# Fitting a nanobody to an ATP-cone protein

The target is an ATP-cone domain-containing protein from Candidatus Saccharibacteria.

Target sequence: MRVVVKSNGKIEKFDYKKLQRSLSETFLIVKSPEGQSNEFVKKTLLEFADWQKNKPEITSDDIRRQASGILQKIHPEAAYVYKNFKSII

Starting nanobody, numbered sequentially rather than by an antibody scheme: QVQLVESGGGLVQAGGSLRLSCAVSGRTSDIADVGWFRQAPGKEREFVATINWVLGIPLYADSVKGRFTISRDTAKNMVFLQMNSLKIEDTALYYCAVETLSSSSSSDRVEAMNYWGQGTQVTVSS

Folding the sequences together gives this model.
Amino acid sequence: MRVVVKSNGKIEKFDYKKLQRSLSETFLIVKSPEGQSNEFVKKTLLEFADWQKNKPEITSDDIRRQASGILQKIHPEAAYVYKNFKSII
Amino acid sequence: QVQLVESGGGLVQAGGSLRLSCAVSGRTSDIADVGWFRQAPGKEREFVATINWVLGIPLYADSVKGRFTISRDTAKNMVFLQMNSLKIEDTALYYCAVETLSSSSSSDRVEAMNYWGQGTQVTVSS
Repeated sequence: MRVVVKSNGKIEKFDYKKLQRSLSETFLIVKSPEGQSNEFVKKTLLEFADWQKNKPEITSDDIRRQASGILQKIHPEAAYVYKNFKSII
Repeated sequence: QVQLVESGGGLVQAGGSLRLSCAVSGRTSDIADVGWFRQAPGKEREFVATINWVLGIPLYADSVKGRFTISRDTAKNMVFLQMNSLKIEDTALYYCAVETLSSSSSSDRVEAMNYWGQGTQVTVSS
């Protein structure tokens, strides 16, 4: 079982759907064509899952940093939006 | 915007096996999870299994763990439920359902689903 330590100290089960939704929302904000953004979301999720595969516990900051870093290589504008909008929430 | 068609239901003896199929069409890019649910007469619809569309990670209800296997083929837009060691209490109408990325999530797995198929009947006889 994989868990996330939130910024308030709470521990939650890691749920890839939450990351998947956040990435999709990011590409809606940057108005990327749906076909391209779906491929970018898929690539980001797969690369994130590979990074996490041997890590039973990660932090919310780990998620943000890793997802931003992956996005930076794929779509720099999306990386900016993801990093700044999600950190404010 | 997502359409679901189940097939593979039927009559089977207890201890037997059956494989359900769900054809998924429409906006498949909007899919987060695909799941199987069931409803026996006089009972509420209940969760059976889900699979994450992109990652292929499954989740099972305790009552079916070790007996049922969910899988998906994204190239063919298909989801499958392999049901082994069937019991009389597995008798139900089985539904395929999709949870989308664009919807609000819910902790109730039935309420989280945005699109439903029409269902396929599974009847397990003694």

All the structures and binding effects described here are computed predictions, not measurements.

## Around the target's Lys17 and Gln20

The first mutant, A32G, ranks worse than the starting design, which serves as the reference until something outranks it. Ala32, in the binder's CDR1 loop, rests its methyl group against the target's Lys17. With glycine there, the nanobody cannot be placed on the target with confidence. Glycine both removes the methyl and loosens the backbone, and either could account for the decline.

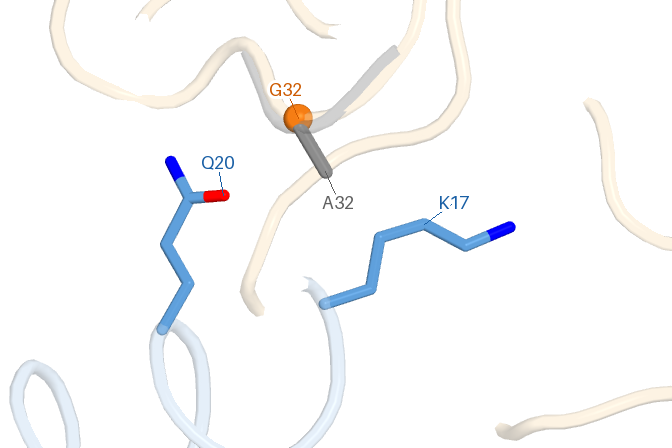
A32G overlaid on the reference's pose near the target's Lys17 and Gln20, with the old side chain in gray, the new residue in orange and target residues in blue. These views use one predicted model apiece and draw its polar contacts as dashes; the text goes by what most predictions agree on, which may be fewer bonds.

E99S, in CDR3, also ranks worse. The binder's Glu99 lies against the target's Lys17 and forms salt bridges with Lys17 and Arg21, setting a negative charge beside positive ones. Serine is short and neutral, so it cannot do the same. The mutant has no reliable binding geometry to inspect, but the missing charge is the likely cause.

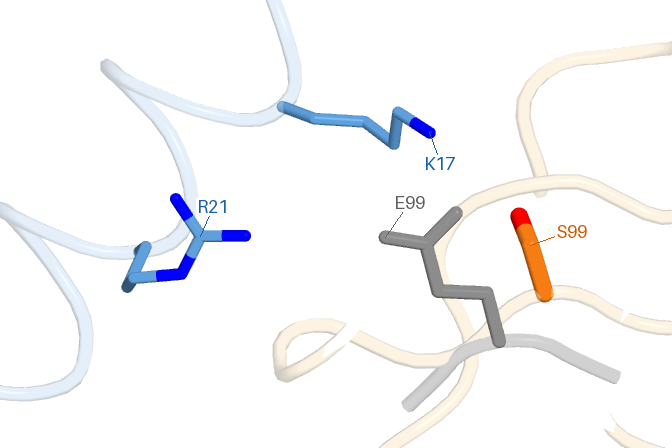
E99S beside the target's Lys17 and Arg21.

With L59F, the ranking hardly moves, and the starting design remains the reference. Leu59, in the binder's CDR2, only grazes the target's Lys13. The mutant's placement is uncertain, so there is no telling whether the larger aromatic ring finds anything to lean on.

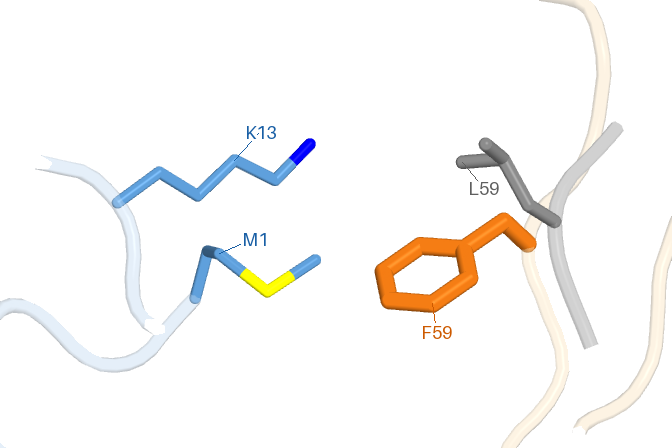
L59F with the target's Met1 and Lys13.

N52Y ranks better and becomes the new reference. Asn52, also in CDR2, offers a hydrogen bond to the target's Gln20. Tyrosine keeps a bond to Gln20 and adds packing against the target's Tyr16, Lys17 and Gln20. Its broad ring and polar tip let it cover surface while still hydrogen bonding, which seems to outweigh the loss of a backbone hydrogen bond between the binder's Thr100 and the target's Arg21.

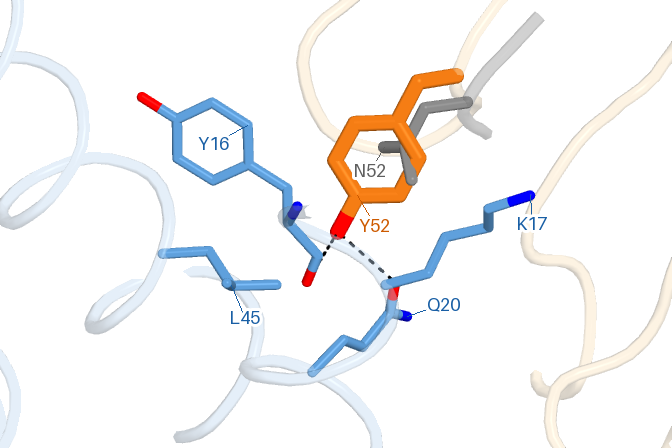
N52Y among the target's Tyr16, Lys17, Gln20 and Leu45.

On this new background, E99I ranks worse and is dropped. The reference's Glu99 still makes salt bridges to the target's Lys17 and Arg21, whereas the isoleucine mutant yields no trustworthy complex. A hydrophobic side chain could in principle lie along the carbon stem of a lysine, but it cannot pair with the charged tip. Taken with serine, this suggests that position 99 needs an acid.

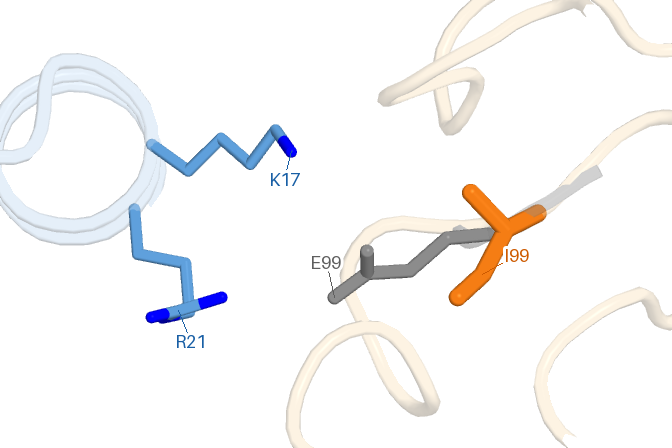
E99I beside the target's Lys17 and Arg21.

## The hydrophobic patch and neighbouring contacts

L55Y ranks far worse than the reference. Leu55, in the binder's CDR2, sits on a hydrophobic patch formed by the target's Tyr16, Leu46 and Ala49, all on helices. With tyrosine in its place, the prediction no longer settles on a convincing arrangement. The long, rigid ring is probably too big for the space, and its hydroxyl may be unwelcome among nonpolar neighbours.

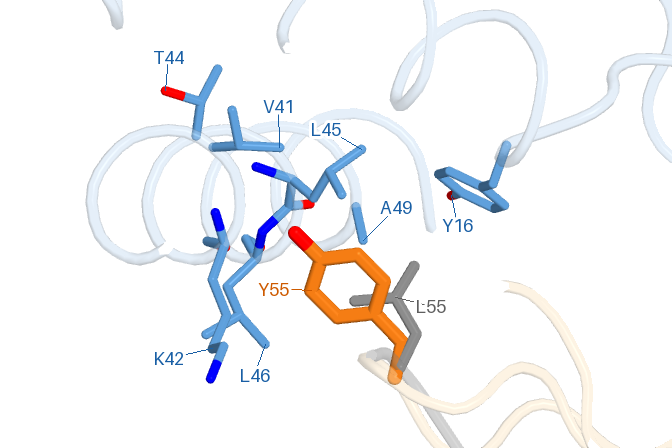
L55Y overlaid on the reference's pose, with target residues including Tyr16, Leu45, Leu46 and Ala49.

S103K comes out about level with the reference and is not kept. Ser103, in CDR3, just brushes the target's Arg21, and the lysine finds no lasting partner at all. The binder's Leu101 also stops packing against Arg21. A positive side chain would have little to gain beside an arginine, though here it carries no clear cost.

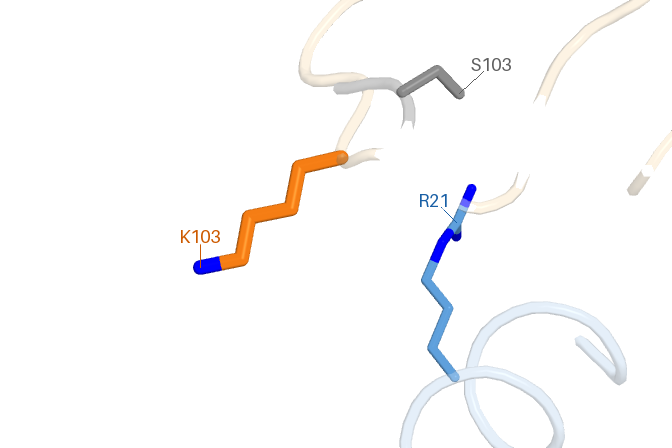
S103K near the target's Arg21.

Nor does I31L shift the ranking, so isoleucine stays. At this CDR1 position, both isomers make only glancing contact with the target's Gln20. Elsewhere, the target's Arg21 loses its salt bridge to the binder's Glu99 and its packing with Leu101. That these can go without a penalty hints that neither is essential.

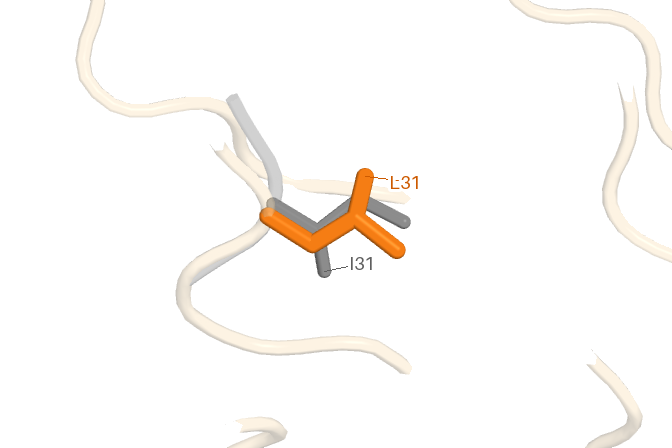
I31L, with no target residue close enough to be drawn.

L55V ranks better, and it joins N52Y in the reference. Where leucine touches the target's Tyr16, Leu46 and Ala49, the shorter valine touches Tyr16, Leu45 and Ala49, and the binder's neighbouring Val54 takes over Leu46. The patch therefore stays covered, plausibly with a snugger fit.

The effects reach CDR1 as well. The binder's Ile31 gains a backbone hydrogen bond to the target's Gln20, while Ser29 loses its hydrogen bond to the target's Asn38, and Asp33 gives up its packing and salt bridge with the target's Lys17. Trimming one carbon appears to let the loops settle differently.

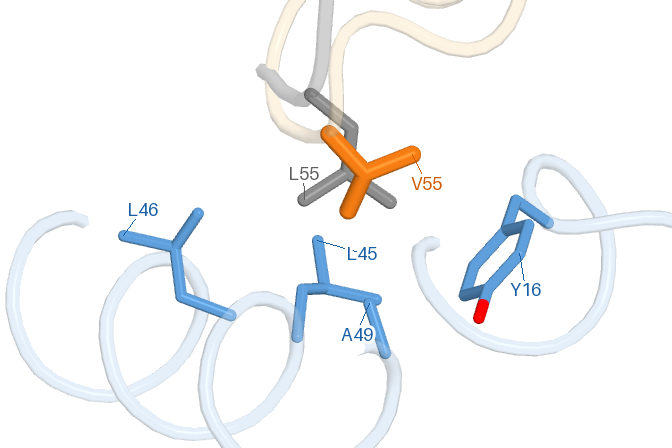
L55V against the target's Tyr16, Leu45, Leu46 and Ala49.

## Along CDR3

E99D ranks far better and is carried forward with the two earlier changes. Aspartate does what glutamate does in the preceding reference: it packs against the target's Lys17 and forms a salt bridge with it. The differences lie elsewhere. The binder's Leu101 gains packing against the target's Arg21. Its Tyr52 gains a hydrogen bond to the target's Asp15, while giving up packing on Lys17 and hydrogen bonds to Gln20 and the backbone of Tyr16.

The shorter acid may hold the same charge pair while letting CDR3 sit more comfortably, although this exchange of contacts does not by itself explain so large a gain.

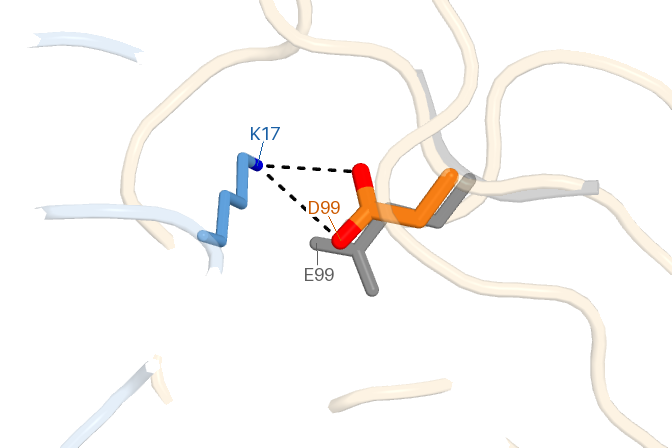
E99D beside the target's Lys17.

For R109P, the result is a far worse ranking. Neither arginine nor proline at this CDR3 position keeps in touch with the target, so direct contacts offer no explanation. The visible difference is that the binder's Tyr52 switches its hydrogen bond from the target's Asp15 back to Gln20. Proline restricts the backbone and removes an amide hydrogen, so it may distort the loop that presents Asp99 and Leu101.

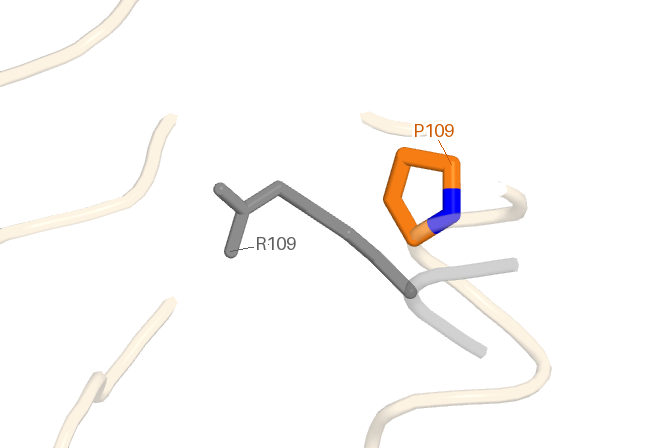
R109P, with no target residue near enough to show.

E111A leaves the ranking essentially unchanged and is not adopted. The binder's Glu111 has no persistent contact with the target, and neither does the alanine. Unlike the acid at position 99, this one has no partner across the interface, which is presumably why its charge can be spared.

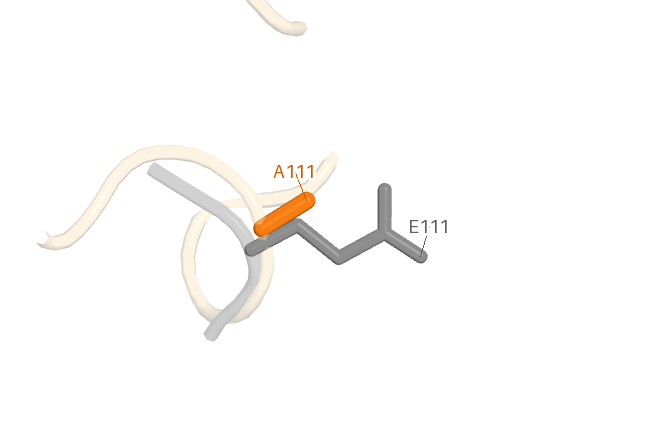
E111A, with no target residue within drawing range.

L101I roughly ties with the reference, which keeps its leucine. Either residue packs against the target's Gln20 and Arg21 and makes a backbone hydrogen bond to Arg21. Moving the branch of the side chain preserves its size and hydrophobic character, and this site appears indifferent to the difference in shape.

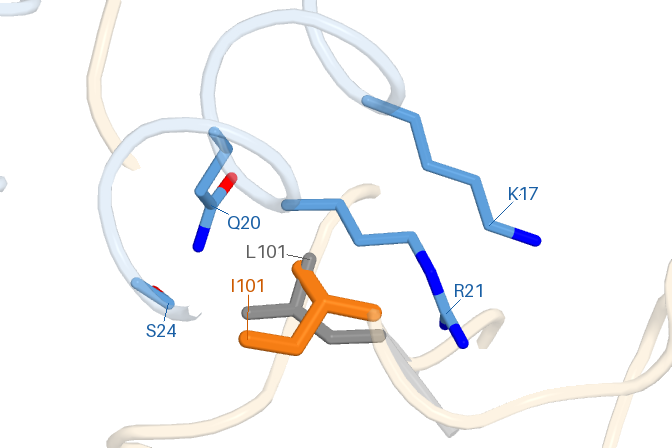
L101I with the target's Lys17, Gln20, Arg21 and Ser24.

## Across CDR1 and CDR2

I31M ranks worse. Methionine retains the backbone hydrogen bond that the binder's Ile31 makes to the target's Gln20, so the cost seems to be indirect. The binder's Ser103 loses its backbone hydrogen bond to the target's Arg21, Tyr52 trades the target's Asp15 for Gln20, and Arg109 comes close to the like-charged Lys13 of the target. Since leucine is tolerated here on an earlier reference, a branched side chain may support CDR1 better than a long, flexible one.

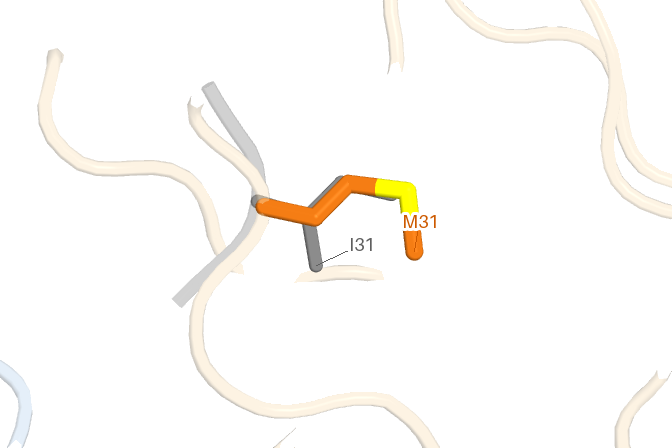
I31M, with no target residue close enough to appear.

R27W ranks neither better nor worse, and arginine stays. The change removes a salt bridge between the binder's Arg27 and the target's Glu34, and tryptophan establishes no stable contact in return. Nearby in CDR1, Ser29 regains its hydrogen bond to the target's Asn38. That may compensate, or the salt bridge may be worth little, as is common for charge pairs exposed to water.

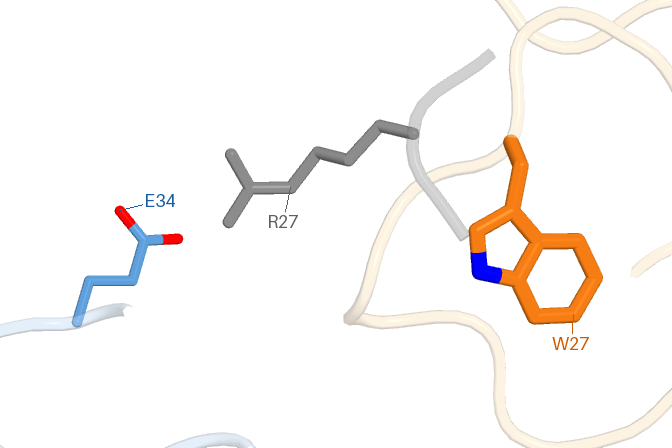
R27W near the target's Glu34.

The mutant V55T ranks far worse. Threonine has nearly the shape of valine and touches the same target residues, Tyr16, Leu45 and Ala49, but it replaces a methyl with a hydroxyl. The likely penalty comes from pulling that polar group out of water and pressing it against a hydrophobic surface. In addition, the binder's Leu101 loses its packing on the target's Arg21, and Arg109 approaches the target's positive Lys13. A residue can keep all its neighbours and still suit them much less well.

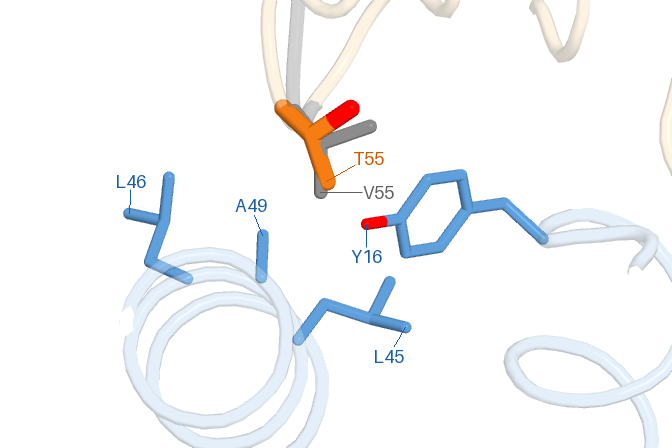
V55T against the target's Tyr16, Leu45, Leu46 and Ala49.

S29N makes no appreciable difference to the ranking and is left out. In the reference, the binder's Ser29 only skims the target's Gln20, Glu34 and Asn38. The longer asparagine reaches Glu34 with a hydrogen bond, but this probably just replaces bonds that both groups would otherwise make to water.

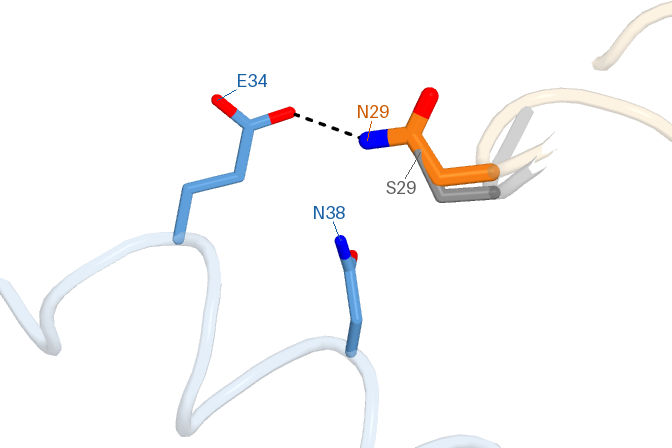
S29N beside the target's Glu34 and Asn38.

Y52R gives a far worse ranking than the reference. The binder's Tyr52 hydrogen bonds to the target's Asp15 and lies against Tyr16, while the arginine mutant has no dependable position on the target. Although arginine might seem a natural partner for Asp15, it sacrifices the aromatic ring and would bring positive charge near the target's Lys17. Either could explain the fall.

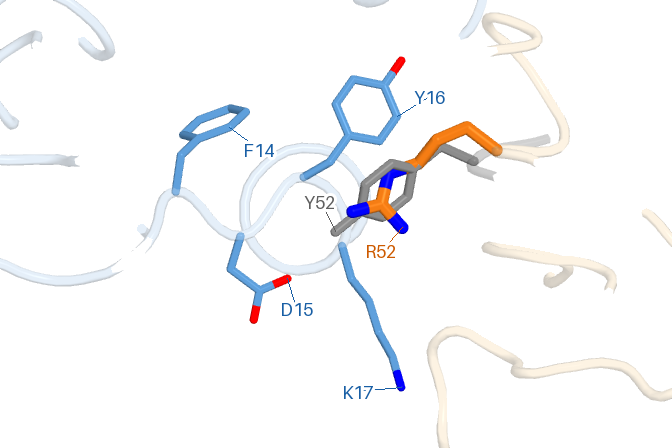
Y52R with the target's Phe14, Asp15, Tyr16 and Lys17.

## The interface as a whole

The best design is N52Y+L55V+E99D. It ranks far better than the starting nanobody, and its interface is predicted with confidence.

Final sequence: QVQLVESGGGLVQAGGSLRLSCAVSGRTSDIADVGWFRQAPGKEREFVATIYWVVGIPLYADSVKGRFTISRDTAKNMVFLQMNSLKIEDTALYYCAVDTLSSSSSSDRVEAMNYWGQGTQVTVSS

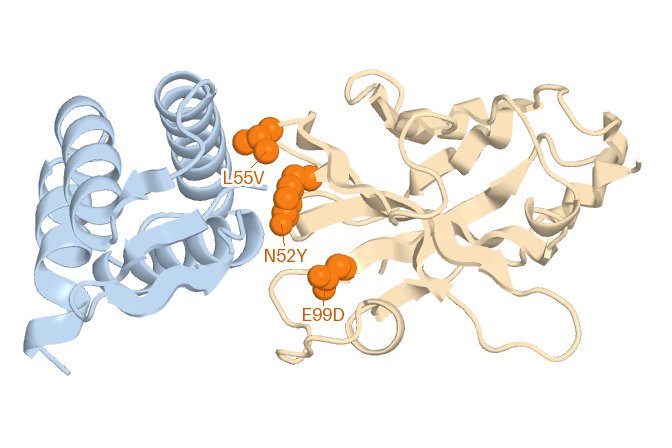
The final complex, with the target in pale blue, the binder in pale orange and the side chains of N52Y+L55V+E99D as orange spheres.

The predictions favor a binder that covers the target's hydrophobic surface at Tyr16, Leu45, Leu46 and Ala49 with compact, nonpolar side chains. The binder's Val54, Val55 and Ile57 share this job, and position 55 is demanding: valine ranks above leucine, while bulky tyrosine and polar threonine are heavily penalized. At position 52 they favor tyrosine over asparagine or arginine, apparently for a ring that packs against the target's Tyr16 and a hydroxyl that can reach a polar neighbour.

Opposite the target's Lys17, they favor an acid at binder position 99, with aspartate well ahead of glutamate, and alanine over glycine at position 32. The binder's Ile31, Leu101 and Ser103 complete the interface with backbone hydrogen bonds to the target's Gln20 or Arg21. Leucine and isoleucine rank alike at positions 31 and 101.

The changes tried at binder positions 27, 29, 59, 103 and 111 offer no clear gain in predicted binding. The ones to avoid are bulk or polarity at 55, a neutral residue at 99, arginine at 52, and those that may disturb a loop: glycine at 32, methionine at 31 and proline at 109, even though that last position makes no lasting contact with the target.